# A nanobody interface with a JAB domain-containing protein

The target was a JAB domain-containing protein from Gammaproteobacteria.

Target sequence: MNYILNVHTSRSNVCAGTINAAPVYPREVVRRALLHNAAAVILSHNHPSGDPEPSGADTRITDELQQALALVDVRLLDHFVVGEGRPVSFAERGLLSPPQPRLFG

Starting nanobody, numbered sequentially along the chain: QVQLVESGGGLVQAGGSLRLSCAASGSWSDVYLLGWYRQAPGKQRELVAVILSDGDTRYADSVEGRSTISSDNAKNTVYLQLSSLKPEDTAVYYCNAVQMPDGPSLIKNLYWGQGTQVTVSS

Predicted complex (target, then binder):
């Protein structure tokens, strides 16, 4: 499973970056977001099966990554699952939550 | 269990400086992220500064250039030096510690302190 980290900085620069990490480690995602001075990130990964339907594991890691990124003031804009055909967007499916006040109190 | 205790808050005149400290008791292993956050009455808690175990830092735009976060791992303590303080810096400041083990696991534990009041008078 490959995760592609697209980076958008707060200075209105749009940077497309790729993190080839399998497995994806939360520390590494946070570190790379800070290395790129990101204000926001987009994740994507592929399913070798070709089925782009998000798994329960995909949803769980996405939520935990969003929480970790919020602690460093980086917004997770979306997560795409790439298979055959059109990628599936977590945001379009309502699978992304806004950063929740529970992390901050 | 980890407990976090902030100290160093108080009343300070605009333009002054403070050093906030956050001491931890208990297990410190796997602590990856240390941070300072602040909350003014009626507002959401917001990031002030964070430091990762590798030394990488991030600062909120509102305090960049006026603040320094650092850690002393031997004492399990994180510091926030604030300078050129403004009335809008008035808030309760909270420290935070996050245990994130290396590997596929995400957040192991998340700890917050009880806060220390900083009041900046004009």
């Amino acid at each position: 499973m490959n995760y592609i980290l697209n980076v958008h900085t707060s200075r209105s620069n749009v940077c497309a970056g790729t993190i080839n990490a399998a497995p994806v480690y939360p520390r590494e995602v946070v570190r790379r977001a800070l290395l790129h001075n990101a204000a926001a990130v987009i994740l994507s990964h592929n399913h070798p099966s070709g089925d782009p339907e998000p798994s329960g594991a995909d949803t769980r890691i996405t939520d935990e990554l969003q929480q970790a990124l919020a602690l460093v003031d980086v917004r997770l804009l979306d997560h795409f699952v790439v298979g055959e055909g059109r990628p599936v967007s977590f945001a379009e499916r309502g699978l992304l939550s806004p950063p929740q006040p529970r992390l901050f109190g | 269990q980890v407990q976090l205790v902030e100290s160093g808050g108080g009343l300070v005149q605009a333009g002054g400086s403070l050093r906030l400290s956050c001491a931890a008791s208990g297990s410190w292993s796997d602590v990856y992220l240390l941070g300072w956050y602040r909350q003014a009455p009626g507002k959401q808690r917001e990031l002030v500064a964070v430091i990762l175990s590798d030394g990488d830092t991030r600062y909120a735009d509102s305090v960049e250039g006026r603040s320094t976060i650092s850690s002393d791992n031997a004492k399990n303590t994180v510091y926030l030096q604030l300078s050129s303080l403004k009335p809008e810096d008035t808030a309760v400041y909270y420290c935070n510690a996050v245990q994130m083990p290396d590997g596929p696991s995400l957040i192991k534990n998340l700890y917050w302190g009880q806060g220390t009041q900083v009041t900046v008078s004009s």

All structures and changes in binding described here were computed, and none was measured in the lab.

## CDR1 and its neighbours at target R27

Round 1 introduced D30Q and Y32S, which according to the prediction made the binder worse at holding the target. Binder Y32 had rested against target R27 and hydrogen-bonded to its backbone, while D30 had no consistent partner. The variant could not be placed reliably, perhaps because serine was too short to replace the ring. The starting design remained the current lead.

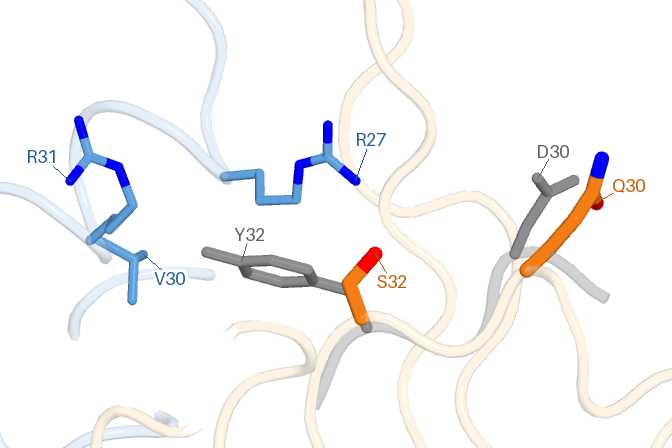
Y32S and D30Q near target R27, V30 and R31, with old side chains in gray, new ones in orange and target residues in blue. The close-ups each come from a single predicted structure, whose polar contacts are dashed; some don't hold up in repeat predictions, and the text doesn't count them.

Round 2 paired Y32L with L52H, and predicted affinity fell. Besides removing the ring, this put a polar side chain where CDR2's L52 had met target V30 and L34. Either could have been costly, and no dependable binding mode emerged.

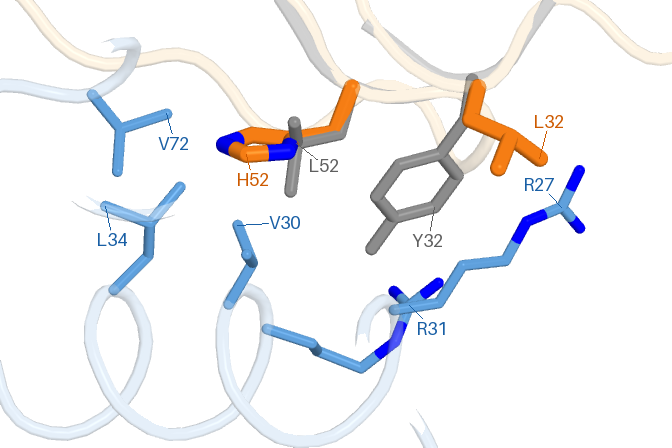
L52H and Y32L laid onto the earlier pose, with target R27, V30, R31, L34 and V72.

In round 3, computed binding strength for the L33V, D102Y variant seemed level with the current lead. Binder V33 settled against target L34 and V72, and Y102 in CDR3 against target Y25 and R27, where the old residues had made only glancing contact. Lost contacts from binder V50 and R58 to target V72 may have offset these gains. Neither substitution was kept.

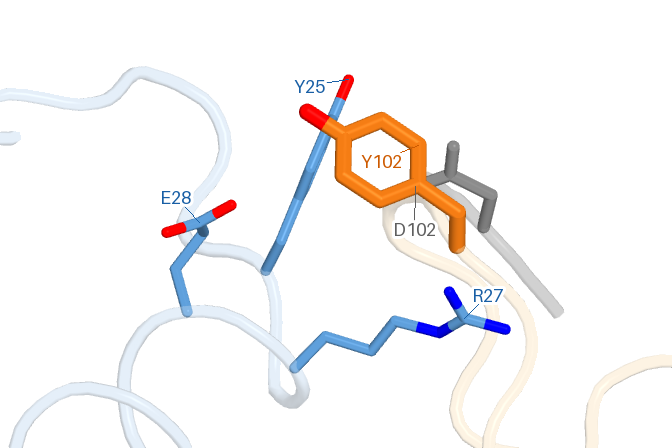
D102Y beside target Y25, R27 and E28.

Round 4 combined Y32P, L52I and P104V, which the model expected to weaken the binder's hold. The original residues had covered target R27, V30 with L34, and Y25, respectively. Proline may have distorted CDR1, but the variant's position was too uncertain to show what had changed.

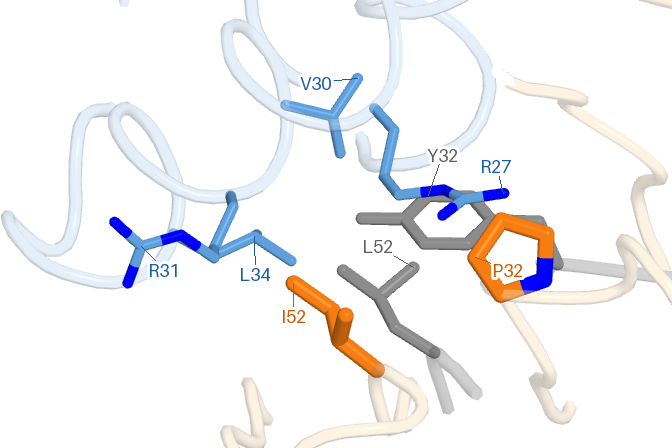
L52I and Y32P near target R27, V30, R31 and L34.

Round 5 brought Y32N and L106Y, and modelled affinity dropped below the current lead's. Asparagine could still form hydrogen bonds but lacked a broad face for target R27. Tyrosine added bulk where CDR3's L106 had met target P26 and E64. Without a trustworthy complex, the two effects could not be separated.

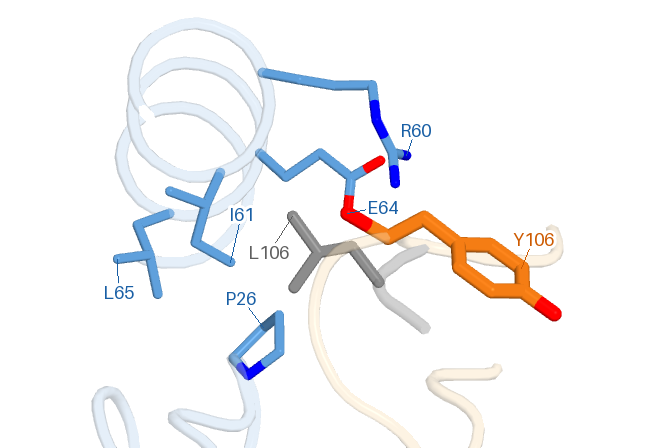
L106Y among target P26, R60, I61, E64 and L65.

With Y32F, L33Q and S105N in round 6, predicted binding seemed weaker than for the current lead. Phenylalanine preserved the ring but not the hydroxyl, and glutamine brought a polar group near the hydrophobic target residues L71 and V72. Binder S105 had only brushed target P26. The model again found no convincing placement.

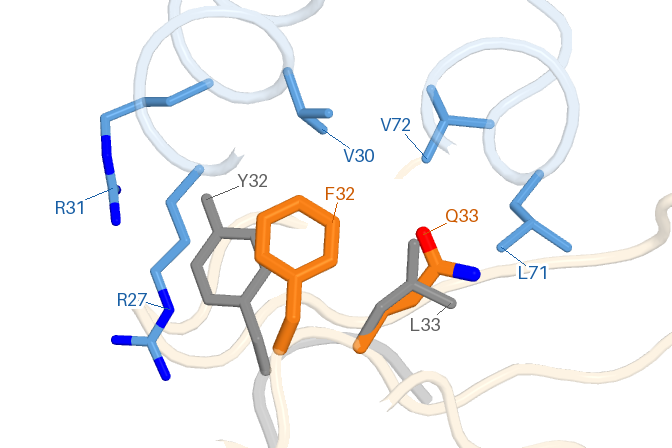
Y32F and L33Q laid onto the earlier pose, with target R27, V30, R31, L71 and V72.

Round 7 tried Y32F with V98L, and according to the prediction the binder held the target better. Binder F32 gave up the hydrogen bond but lay across target R27, V30 and R31. The longer L98 in CDR3 stayed on target L71, and binder K108 gained a salt bridge to target E64. Improved nonpolar packing was a plausible cause, although neither substitution was tested alone. The result suggested that the hydroxyl was dispensable and that round 6 had suffered from its other changes. This variant became the current lead.

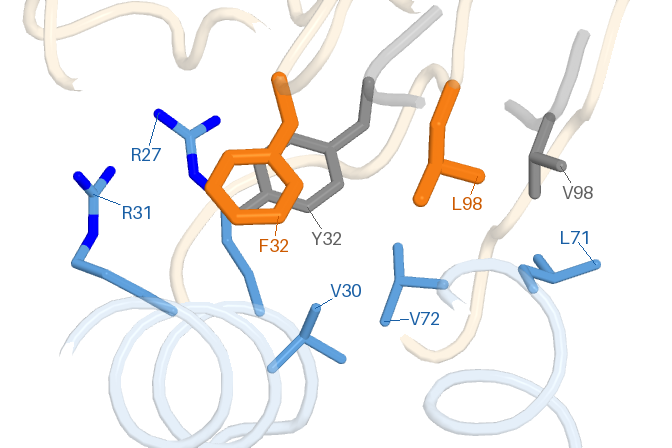
Y32F and V98L with target R27, V30, R31, L71 and V72.

## CDR2 and the target's hydrophobic patch

Round 8 made D56V, R58K and K108I, and predicted affinity rose sharply. In CDR2, D56 had held a charge against target L35, whereas V56 packed on both L34 and L35, a more natural match for leucines. Binder R58 had hydrogen-bonded to target N37 and the L34 backbone; K58 instead lay along L34 and bonded to the backbone of target V72. Binder I108 still touched target E64, but without the salt bridge.

The pose also shifted, bringing framework Y37 against target L71 and framework L47 against target V72 and D73. A better hydrophobic fit probably outweighed the lost polar contacts, though no single substitution could be credited. All three entered the current lead.

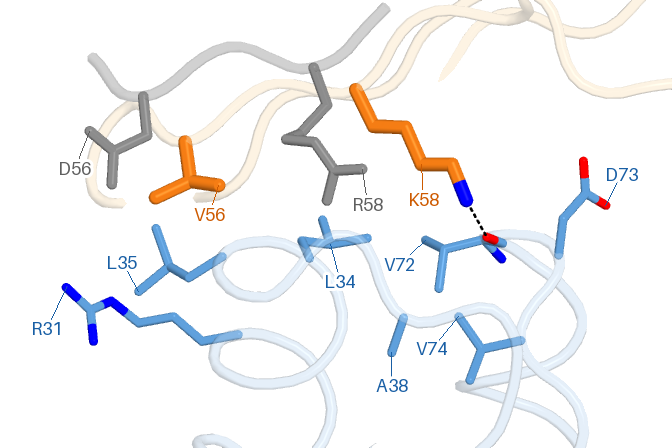
R58K and D56V near target R31, L34, L35, A38, V72, D73 and V74.

In round 9, computed binding for the L52K, L98Q variant seemed far weaker than for the current lead. Binder L52 had packed on target R31 and L34, and binder L98 on target L71. No reliable complex was obtained. Lysine may have been repelled by R31, and glutamine was probably a poor partner for L71.

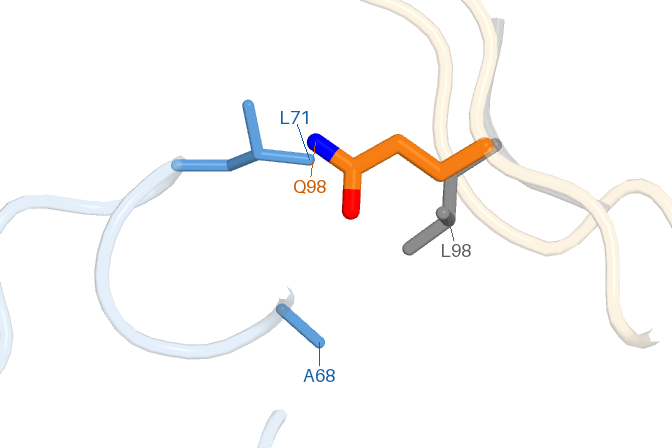
L98Q laid onto the earlier pose, beside target A68 and L71.

## CDR3 between target Y25 and E64

Round 10 introduced L106G and I107S, which the model expected to strengthen the binder's hold. Binder L106 had packed against target P26, I61, E64 and L65, and glycine retained only faint contact there. S107 grazed target R60 and E64, where isoleucine had lacked a steady partner, and binder I108 gained contact with target Q67. The contacts did not readily explain the improvement; smaller residues may have eased strain in the loop. Both substitutions joined the current lead.

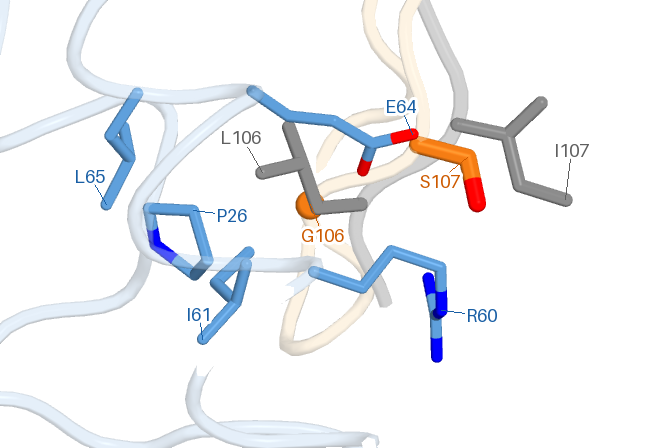
L106G and I107S near target P26, R60, I61, E64 and L65.

Round 11 combined D30W, S105N and I108Y, and predicted affinity was neither raised nor lowered. Binder W30 and N105 found no lasting partners at positions that had already been peripheral. Y108 kept target E64 but not Q67. Binder M100 gained packing on target V30 and A68 while L98 lost target A68 and L71, a possibly even exchange. The current lead stood.

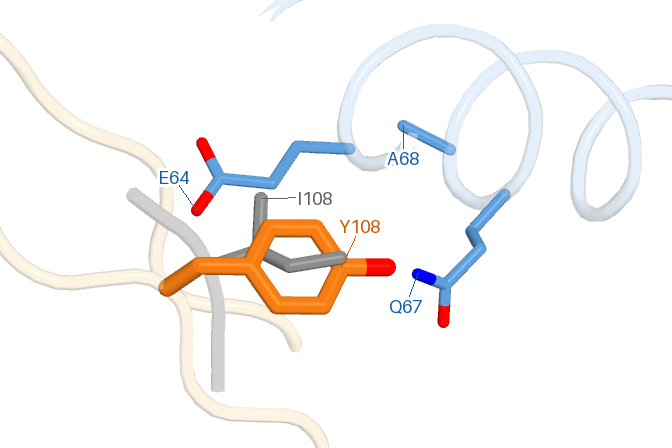
I108Y beside target E64, Q67 and A68.

For D102E with G103R in round 12, modelled binding strength seemed about equal to the current lead's. Binder E102 stayed against target R27 without aspartate's salt bridge, and binder R103 only skimmed target Y25. Binder P104 lost its packing on target N2 and its backbone hydrogen bond to target Y3. These edge contacts appeared expendable in this combination, but the pair was not adopted.

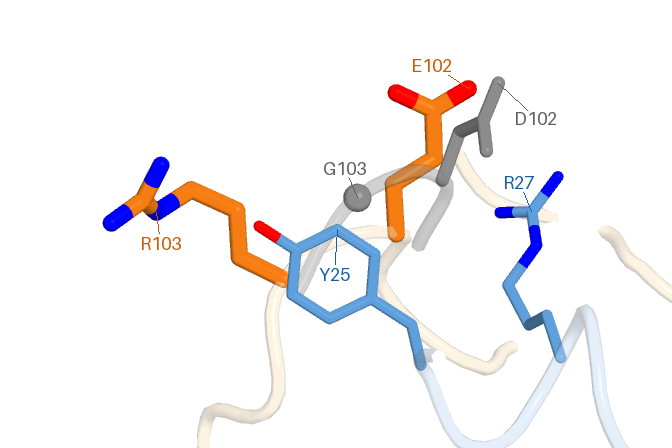
D102E and G103R near target Y25 and R27.

## CDR1 and CDR3 around target Y25 and R27

Round 13 made F32Q and P104F, which according to the prediction left the binder much worse at holding the target. Binder F32 had covered target R27 and V30, but glutamine scarcely reached R27, and binder M100 lost its backbone hydrogen bond to that residue. The binder's new F104 packed on target Y3, replacing proline's contacts with N2 and Y25 and the backbone bond to Y3. Since round 12 had tolerated some of those edge losses, the disruption at R27 looked the likelier cause.

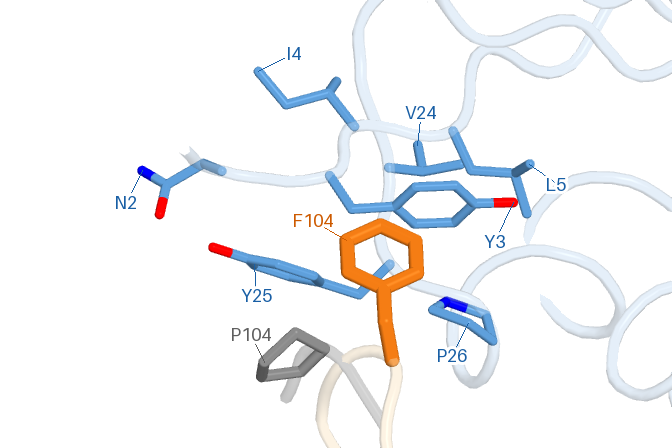
P104F among target N2, Y3, I4, L5, V24, Y25 and P26.

Round 14 combined F32Q with S53Y and N96E, and predicted affinity fell steeply. Along with the loss of the ring, tyrosine added bulk near target R27 and R31, and glutamate added charge near target L71. Binder S53 and N96 had touched those sites only lightly. The binding mode was unresolved, so any of the three could have contributed.

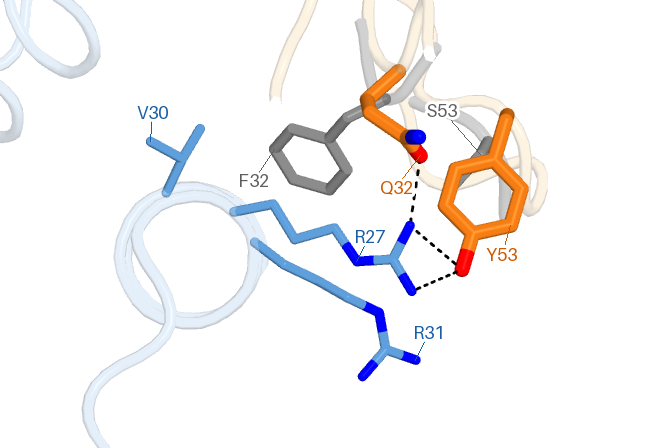
F32Q and S53Y with target R27, V30 and R31.

In round 15, computed binding for the F32V, G103L variant seemed weaker than for the current lead. Binder V32 kept target R27 but no longer reached V30, suggesting that size mattered as well as hydrophobicity. Binder L103 lost glycine's slight contact with target Y25 and P26, and neighbouring P104 came away from target N2 and Y3.

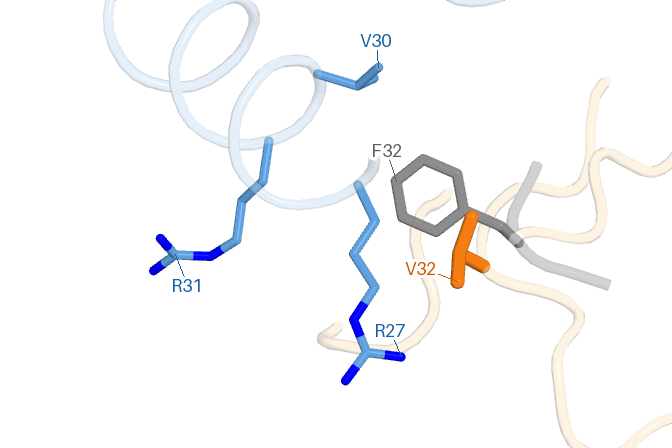
F32V beside target R27, V30 and R31.

Round 16 introduced N96T and G103E, which were predicted to loosen the binder's hold. Binder T96 lost a marginal contact with target L71, while E103, like glycine, only brushed target Y25 and P26. Binder D30 gained a salt bridge to target R27, but P104 again left target N2 and Y3. Glycine may have helped to shape that turn, though round 12 had lost the same contacts at no clear cost, so the decline was not fully explained.

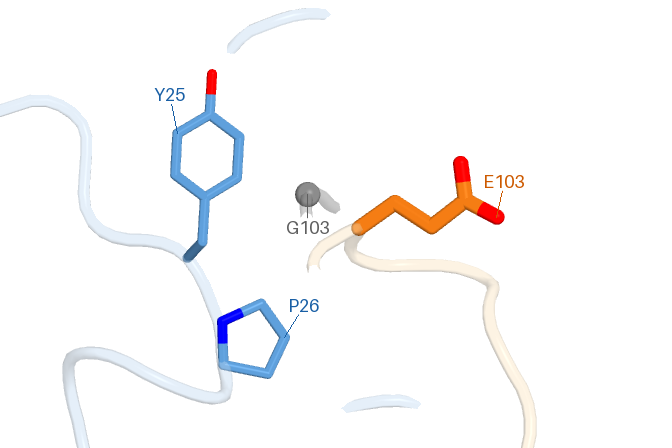
G103E near target Y25 and P26, with the old binder laid onto the new pose.

Round 17 brought V31Q, L98I and P101E, and modelled affinity dropped far below the current lead's. Binder I98 kept target L71 but lost A68, while Q31 and E101 remained marginal, near target R27 and P26 respectively. The larger changes were indirect: binder F32 lost target R27 and V30, and M100 lost its backbone bond to R27. The substitutions may have reshaped the loops that presented these residues.

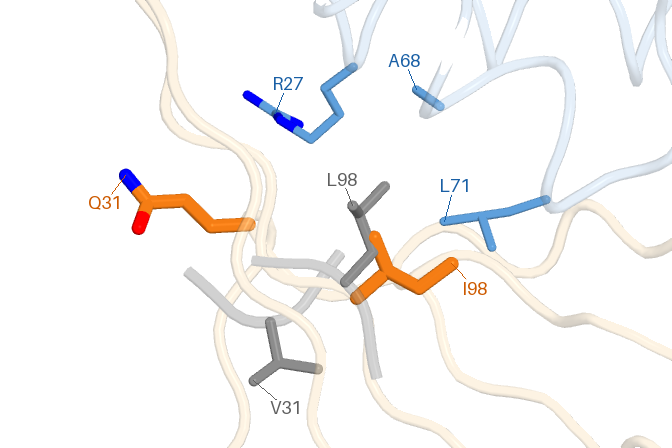
L98I and V31Q with target R27, A68 and L71.

## CDR2 beside target L34 and L35

With L52Y, V56Y and D102E in round 18, predicted binding seemed far weaker than for the current lead. Binder L52 and V56 had fitted against target R31, L34 and L35, and binder D102 had paired with target R27. The variant had no credible placement. Because D102E had been tolerated in round 12, crowding by the tyrosines was the more plausible explanation.

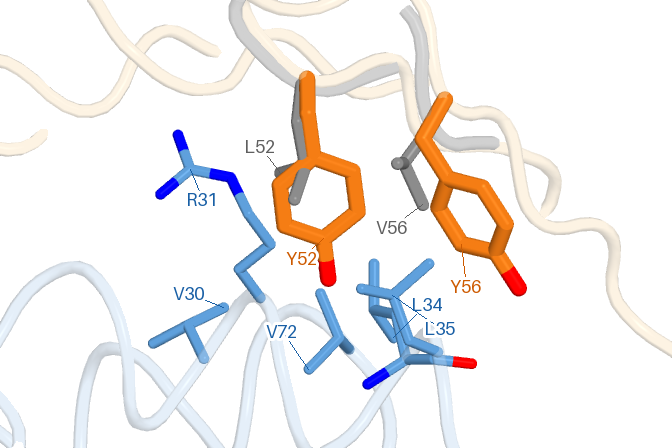
L52Y and V56Y laid onto the earlier pose, with target V30, R31, L34, L35 and V72.

## The resulting interface

The best design was the round 10 variant, carrying Y32F, D56V, R58K, V98L, L106G, I107S and K108I. It was predicted to bind far better than the starting nanobody, with moderate confidence in its modelled interface.

Final sequence: QVQLVESGGGLVQAGGSLRLSCAASGSWSDVFLLGWYRQAPGKQRELVAVILSDGVTKYADSVEGRSTISSDNAKNTVYLQLSSLKPEDTAVYYCNALQMPDGPSGSINLYWGQGTQVTVSS

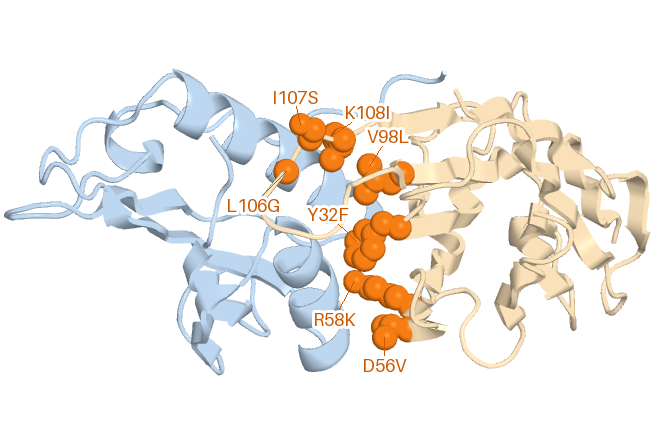
The final complex, with the target in pale blue, the binder in pale orange and side chains that differ from the start as orange spheres.

The predictions favored a mostly hydrophobic interface with a few polar anchors, although substitutions were always made in groups and individual preferences remained inferences. At target R27 and V30, they favored an aromatic ring at binder position 32, supported by M100's backbone bond to R27. At target L34 and L35, they favored the modest aliphatic side chains of binder L52 and V56, with K58 reaching the target's V72 backbone. Target A68, L71 and V72 were covered by binder L98 and L110, together with Y37, L47, V50 and W112. Binder D54 and D102 paired with target R31 and R27, though the latter salt bridge appeared optional. Near target E64, the favored CDR3 had small residues at 106 and 107 and an uncharged one at 108.

The predictions argued against nonaromatic residues at binder position 32, polar or bulky groups facing the target's leucines, and replacing binder L52 or L98, even with isoleucine. Larger side chains at the edges, including binder positions 30 and 103, brought no computed benefit.